Researcher: The target is a bacterial HEPN domain-containing protein: MKPETTEWIDKAEGDRTVAQREMRAADPVWNVVSFLAQQCAEKYLKAFLEEHNIAFGKIHDLVVLLNSTGGLIPELDSQRQSLAHLSTFGIATRYPGAQADRRAAEDSMKTAESVRTVVRAKLQLP

The starting minibinder is: SAIEEAIEEFKSAPGSMTSRERFNRAWEIAREAESSGLSDVELDEFFEWLEELIFMLFDEREEEQ

Folding the sequences together gives this model.
Amino acid sequence: MKPETTEWIDKAEGDRTVAQREMRAADPVWNVVSFLAQQCAEKYLKAFLEEHNIAFGKIHDLVVLLNSTGGLIPELDSQRQSLAHLSTFGIATRYPGAQADRRAAEDSMKTAESVRTVVRAKLQLP
Amino acid sequence: SAIEEAIEEFKSAPGSMTSRERFNRAWEIAREAESSGLSDVELDEFFEWLEELIFMLFDEREEEQ
Repeated sequence: MKPETTEWIDKAEGDRTVAQREMRAADPVWNVVSFLAQQCAEKYLKAFLEEHNIAFGKIHDLVVLLNSTGGLIPELDSQRQSLAHLSTFGIATRYPGAQADRRAAEDSMKTAESVRTVVRAKLQLP
Repeated sequence: SAIEEAIEEFKSAPGSMTSRERFNRAWEIAREAESSGLSDVELDEFFEWLEELIFMLFDEREEEQ
């Protein structure tokens, strides 16, 4: 696996770890969880693109990143709506004032875990 | 740049702010910077800064516990 691909995965795992710890905190900041979940999913998609030598720009929209895979991850096609929703917890969102609550954070983590699982399988990781 | 000014203003925030208040302020700064038409490079740098800020605030909360 390319060193650059490993770097993306390591950063994504860091985001996941902190998000999981925040979920367990006494008074979680749900926006932090959702933002880190989005970052985790983003970095996993970028790791896939990197390993397959597919150029990508400075992109934070998860559906755009999935489209860039050229259909190589068909397992995520059913998750496009969830990925679009998760993208709204990044900075480039059109919903002013939208705040994550517990349910939104849980859904965000579920979507990020799904992306993580599928991409790790594609990269032959445990 | 507007991102650099926002980062410096946040770093100078009063130490009395709670982690939630600091995150909410960072979020407001991010949305204001985004609305000013950030380049892809500037936006990428801002995301990295926001993650670092979250990690610092997380560490501060652990020290308080």

Modeller: All structures and effects on binding here are computed predictions, not measurements.

Researcher: Which direction does predicted binding move with the binder swaps R31Y, F47H and E62K?

Modeller: Nowhere; it stays about flat. Neither this candidate nor the start settles into a reliable position on the target, so there are no contacts to compare. We keep the start.

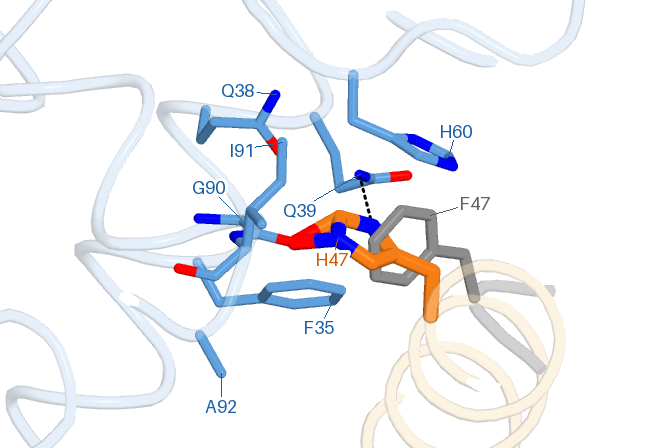
F47H near target Phe35, His60 and Ile91, with the old side chain gray, the new one orange and target residues blue. In every panel, a dashed line is a polar contact in that particular model; only those that persist from model to model count as bonds in the text.

Researcher: What is the expected affinity change with P14M, R31V, E34G and F58V?

Modeller: A large increase, and a defined pose appears. Binder Val58 rests against target Val18 and Arg21, Gly34 grazes target Ala92 and Thr93, and Met14 and Val31 make no consistent contact. Smaller side chains may let the helices approach the target, but no swap is isolated. All four carry forward.

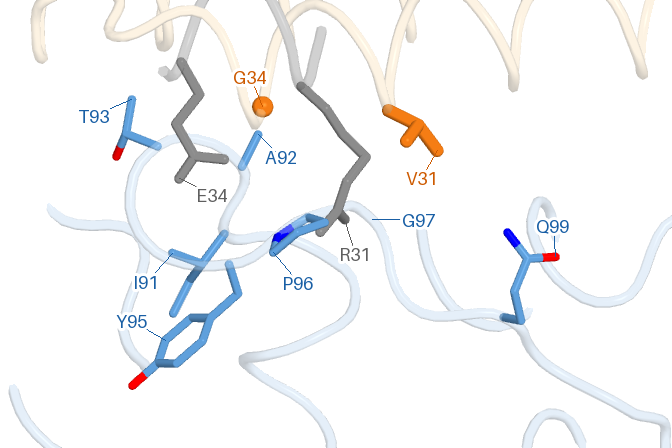
E34G and R31V beside target Ile91, Ala92 and Thr93.

Researcher: Is the candidate with G34Y, S39Q and E51N predicted to bind worse than the best design so far?

Modeller: Yes, worse. Binder Glu51 forms a salt bridge with target Lys43, despite lying near the negative Asp15. Neutral Asn51 hydrogen-bonds to target Asp15 and Gln39 but gives up the bridge, a plausible cost. Tyr34 only brushes target Ser87 and Phe89, and binder position 39 stays out of contact.

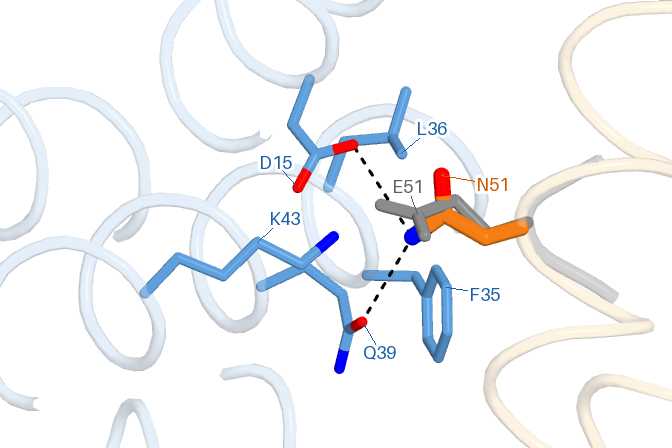
E51N among target Asp15, Gln39 and Lys43.

Researcher: Do F47P, E51R and F55T reduce predicted affinity?

Modeller: Yes, sharply, and no reliable pose remains. In the best design so far, Phe47 lies against target Phe35, His60 and the Gly90 to Ala92 stretch, and Phe55 against Asp15, Val18 and Leu36. Both rings go, proline probably disrupts the binder's third helix, and Arg51 brings a positive charge toward target Lys43.

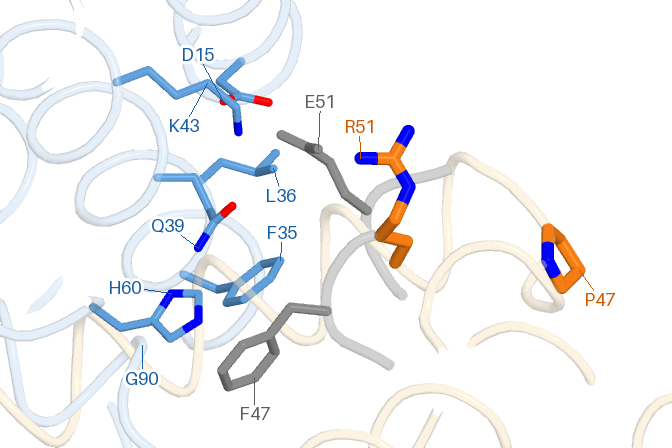
F47P and E51R, laid onto the earlier design's pose, near target Phe35, Lys43 and His60.

Researcher: Is modelled binding preserved with W27N, F55L and R61H?

Modeller: No, it is greatly reduced, and the pose becomes uncertain. Binder Trp27 covers target Asn31 and Phe35, and Arg61 pairs with target Glu22. Asparagine offers much less surface, histidine is mostly uncharged, and leucine lacks Phe55's flat ring. Any of these could contribute.

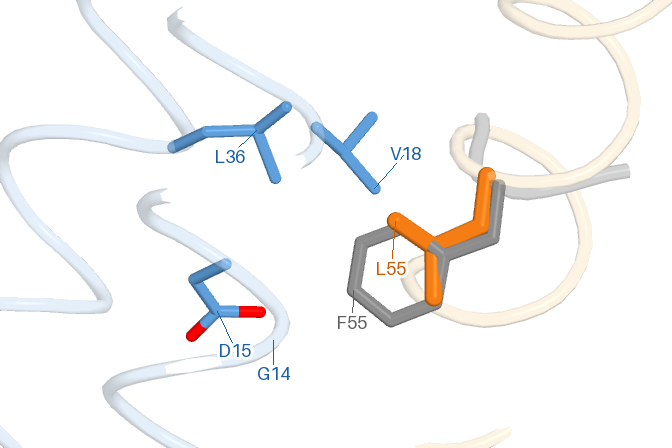
F55L beside target Gly14, Asp15, Val18 and Leu36.

Researcher: Which way does predicted binding go with D44Y, L50G, E51G and F55E?

Modeller: Steeply downward, with no dependable placement. The swaps remove Asp44's salt bridge to target Lys58, Glu51's to target Lys43, and Leu50's packing on target Phe35. Adjacent glycines probably loosen the helix, and Glu55 would face the like-charged target Asp15.

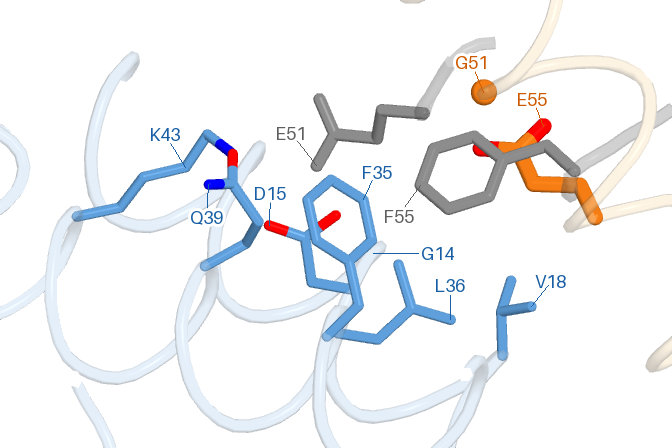
F55E and E51G, laid onto the earlier design's pose, near target Asp15, Val18 and Lys43.

Researcher: What affinity change is expected from F23L alone?

Modeller: An increase. In the binder's second helix, Leu23 keeps phenylalanine's contacts with target Val29 and Val32 and adds Glu22. The pose shifts: binder Arg20 gains a hydrogen bond to the backbone of target Pro28, while Leu50 leaves target Phe35. The smaller hydrophobic side chain seems to seat better against the valines, and it carries forward.

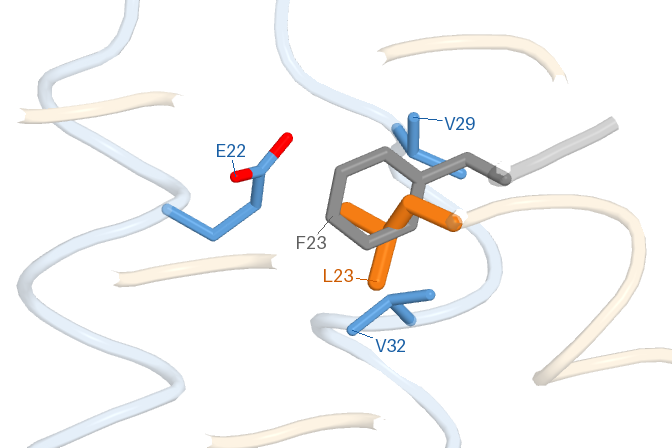
F23L beside target Glu22, Val29 and Val32.

Researcher: Are W27F, A33R and R61I predicted to bind worse than the best design so far?

Modeller: Yes, worse. Phe27 keeps tryptophan's contacts with target Asn31, Val32 and Phe35 and adds Arg94, while binder position 33 stays clear. Ile61, however, loses arginine's salt bridge to target Glu22 and its hydrogen bond to the Asp27 backbone. That loss, along with rearranged contacts at binder Arg20, may explain the decline.

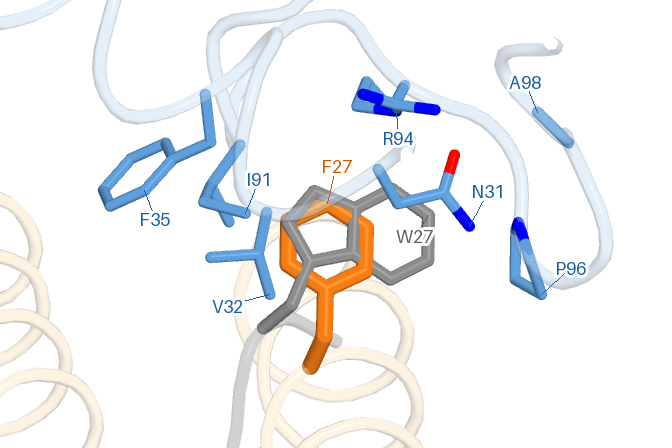
W27F near target Asn31, Val32, Phe35 and Arg94.

Researcher: Do L23E, I54V and Q65V lower the computed affinity?

Modeller: Yes, greatly, leaving no trustworthy pose. Glu23 would put a negative charge against target Val29 and Val32, next to acidic Glu22, which looks the likeliest problem. Val54 also shortens a side chain lying on target Phe35 and Leu36, and Val65 replaces a glutamine touching target Ala25.

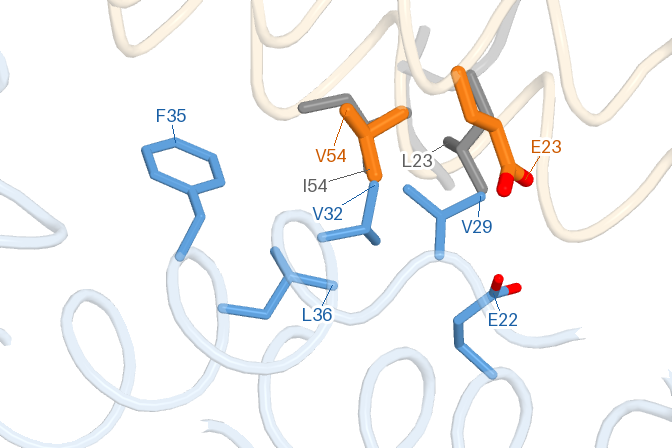
L23E and I54V near target Glu22, Val29, Val32, Phe35 and Leu36.

Researcher: Is predicted binding preserved with A30K?

Modeller: Preserved and improved. Like alanine, binder Lys30 touches target Phe35, but it also hydrogen-bonds to the backbone of Phe89 and Gly90. A long side chain with a donor at its tip suits those carbonyls, apparently outweighing some lost packing by binder Trp27 and Phe47. Lys30 carries forward.

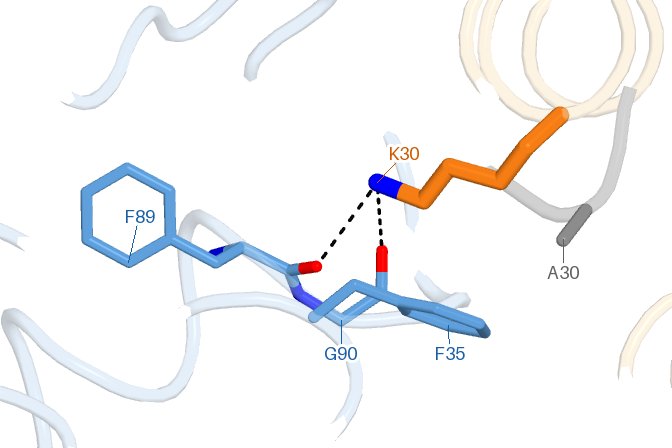
A30K beside target Phe35, Phe89 and Gly90.

Researcher: Which direction does modelled binding move with R61K?

Modeller: It stays about level. Lysine keeps arginine's bonds to target Glu22 and the Asp27 backbone and adds a salt bridge with Asp27, while binder Val58, Glu62 and Gln65 lose some packing. Either positive side chain seems to suit this acidic patch. Arg61 stays.

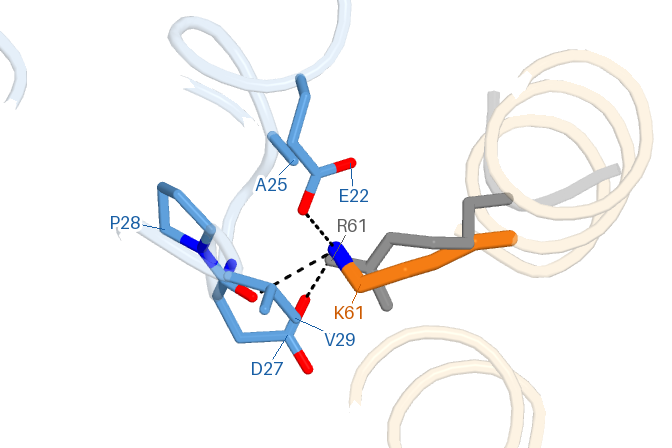
R61K near target Glu22 and Asp27.

Researcher: What is the expected affinity change with L23A, F47R, F55Y and Q65A?

Modeller: A large decrease. Ala23 loses target Glu22 and Val32, keeping only Val29, and Ala65 loses Ala25. Arg47 hydrogen-bonds to target Gln39 but sits near positive Lys43, and Tyr55 gains hydrogen bonds to target Asp15. The new bonds apparently cannot offset the thinner packing and charge repulsion.

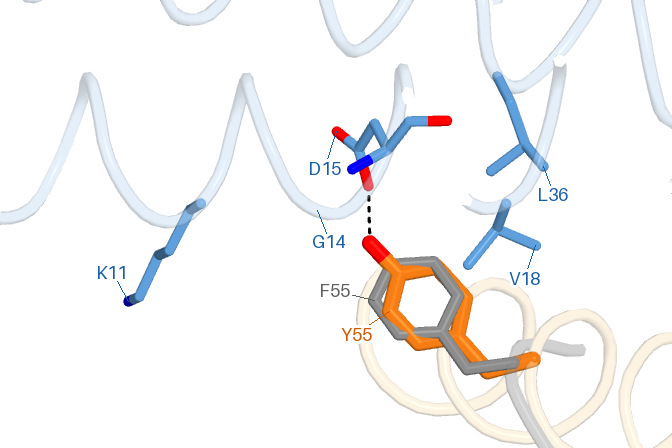
F55Y beside target Asp15, Val18 and Leu36.

Researcher: With W27M, S35N and R61K, is predicted binding worse than in the best design so far?

Modeller: No, it's better. By this stage Trp27 touches target Asn31 and Gln99, whereas flexible Met27 lies on Asn31, Val32 and Phe35. Binder Phe47, Leu50 and Glu51 also gain contact with Phe35. Asn35 skims target Ala92, Thr93 and Pro96, and Lys61 bridges Glu22 and Asp27. Since R61K alone changes little, the other swaps or the combination probably matter. All three carry forward.

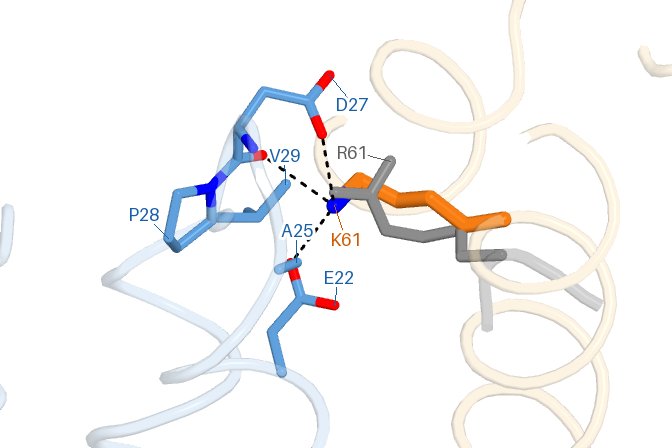
R61K with target Glu22, Ala25 and Asp27.

Researcher: Do L43F, E51D and K61Y reduce the expected affinity?

Modeller: Yes, severely, and the binder adopts a different pose. Phe43 moves from leucine's light contact with target Ile91 to Ala92, Thr93 and Arg94. Shorter Asp51 meets Ile91 rather than pairing with target Lys43, and Tyr61 lies on Val18 and Arg21 instead of bridging Glu22 and Asp27. Losing both charged anchors may drive the move.

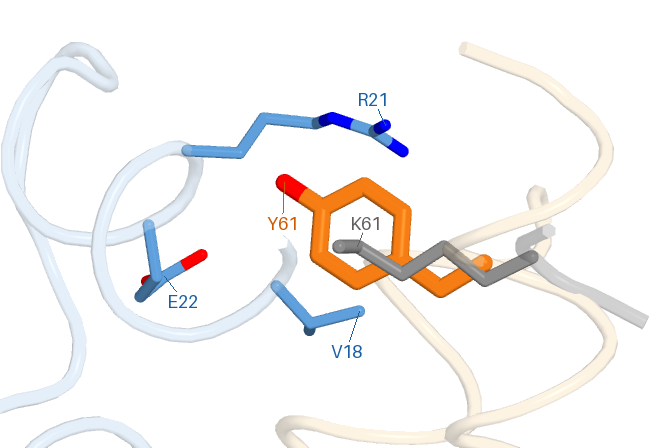
K61Y, with the old binder laid onto the new pose, near target Val18, Arg21 and Glu22.

Researcher: Is computed binding preserved with K30H, L43M and F47L?

Modeller: Preserved and improved. His30 keeps target Phe35, adds Ala92, and hydrogen-bonds to the backbone of Gly90 rather than Phe89. Met43 sits more fully on target Ile91, while Leu47 keeps Phe35 and trades Ile91 for His60. Together they seem to fit this largely nonpolar surface better, and all carry forward.

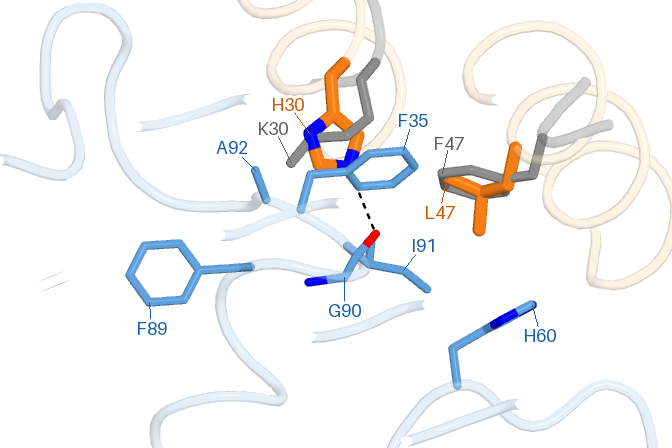
K30H and F47L around target Phe35, His60, Gly90 and Ala92.

Researcher: Where does predicted binding go with V41D, E45D and F55H?

Modeller: It barely moves. Asp41 turns valine's contact with target Lys58 into a salt bridge, but binder Asp44 loses its own, so the pairing just shifts. Position 45 remains out of contact. His55 retains phenylalanine's packing on target Gly14, Asp15 and Val18 and adds a hydrogen bond to Asp15. None is kept.

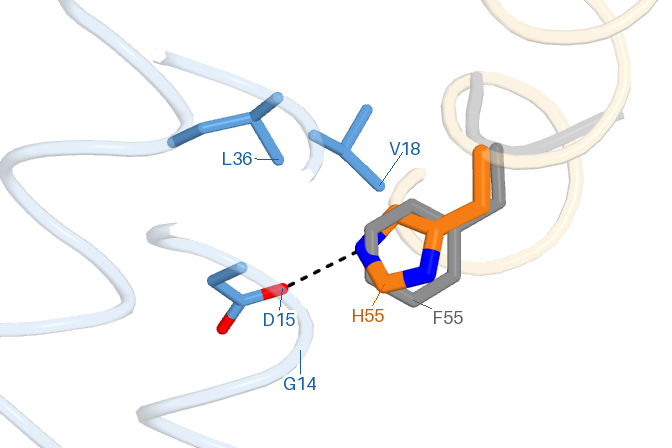
F55H beside target Gly14, Asp15 and Val18.

Researcher: What affinity change is expected with M27L, L50R and E51R?

Modeller: A decrease. Leu27 keeps methionine's partners, but Arg50 only grazes target Phe35, where leucine packs. Arg51 pairs with target Asp15 and hydrogen-bonds to the Lys11 backbone, yet exchanges attraction to Lys43 for repulsion. Binder His30 also loses Phe35 and Gly90, so a looser hold around Phe35 may contribute.

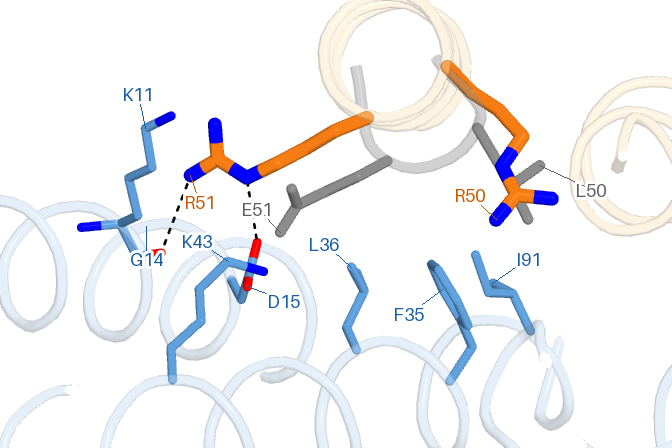
E51R and L50R near target Lys11, Asp15, Phe35 and Lys43.

Researcher: Which design is best overall?

Modeller: The candidate that adds K30H, L43M and F47L. It has a confidently modelled interface and is predicted to bind far better than the start: SAIEEAIEEFKSAMGSMTSRERLNRAMEIHVEAGNSGLSDVEMDEFLEWLEELIFMLVDEKEEEQ

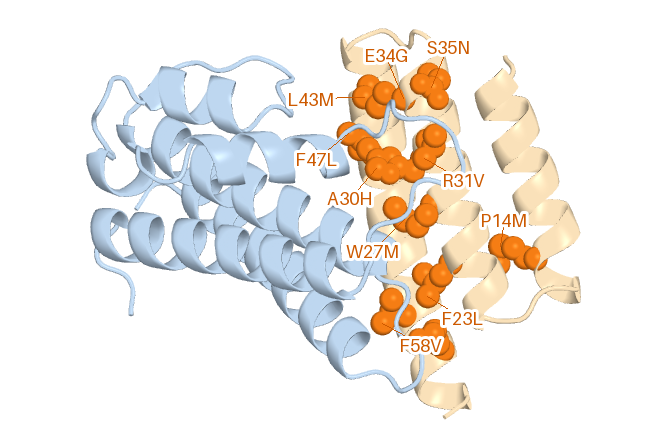
The final complex, with the target pale blue, the binder pale orange and side chains that differ from the start as orange spheres.

Researcher: What does this target want from a binder?

Modeller: The predictions favor hydrophobic packing flanked by matched charges. Binder Met27, Leu47, Leu50 and Ile54 surround target Phe35, and Met43 covers Ile91. Position 23 prefers leucine to phenylalanine against target Val29 and Val32. Position 30 benefits from a donor, lysine or histidine, that reaches the target backbone around Gly90. Position 55 suits phenylalanine over target Gly14, Asp15 and Val18, with histidine apparently tolerated.

Around that core, the predictions favor lysine or arginine at binder position 61 for target Glu22 and Asp27, Glu51 for target Lys43, and Asp44 for target Lys58 and His60. Binder Arg20 holds the backbone of target Asp27 and Pro28, while Asp59 and Glu62 pair with target Arg21.

They disfavor charged or very small residues at binder positions 23, 47 and 50, proline or paired glycines in the third helix, losing the ring at 55 or the positive charge at 61, and replacing Glu51. Those warnings all come from combined swaps, so each individual penalty is an inference.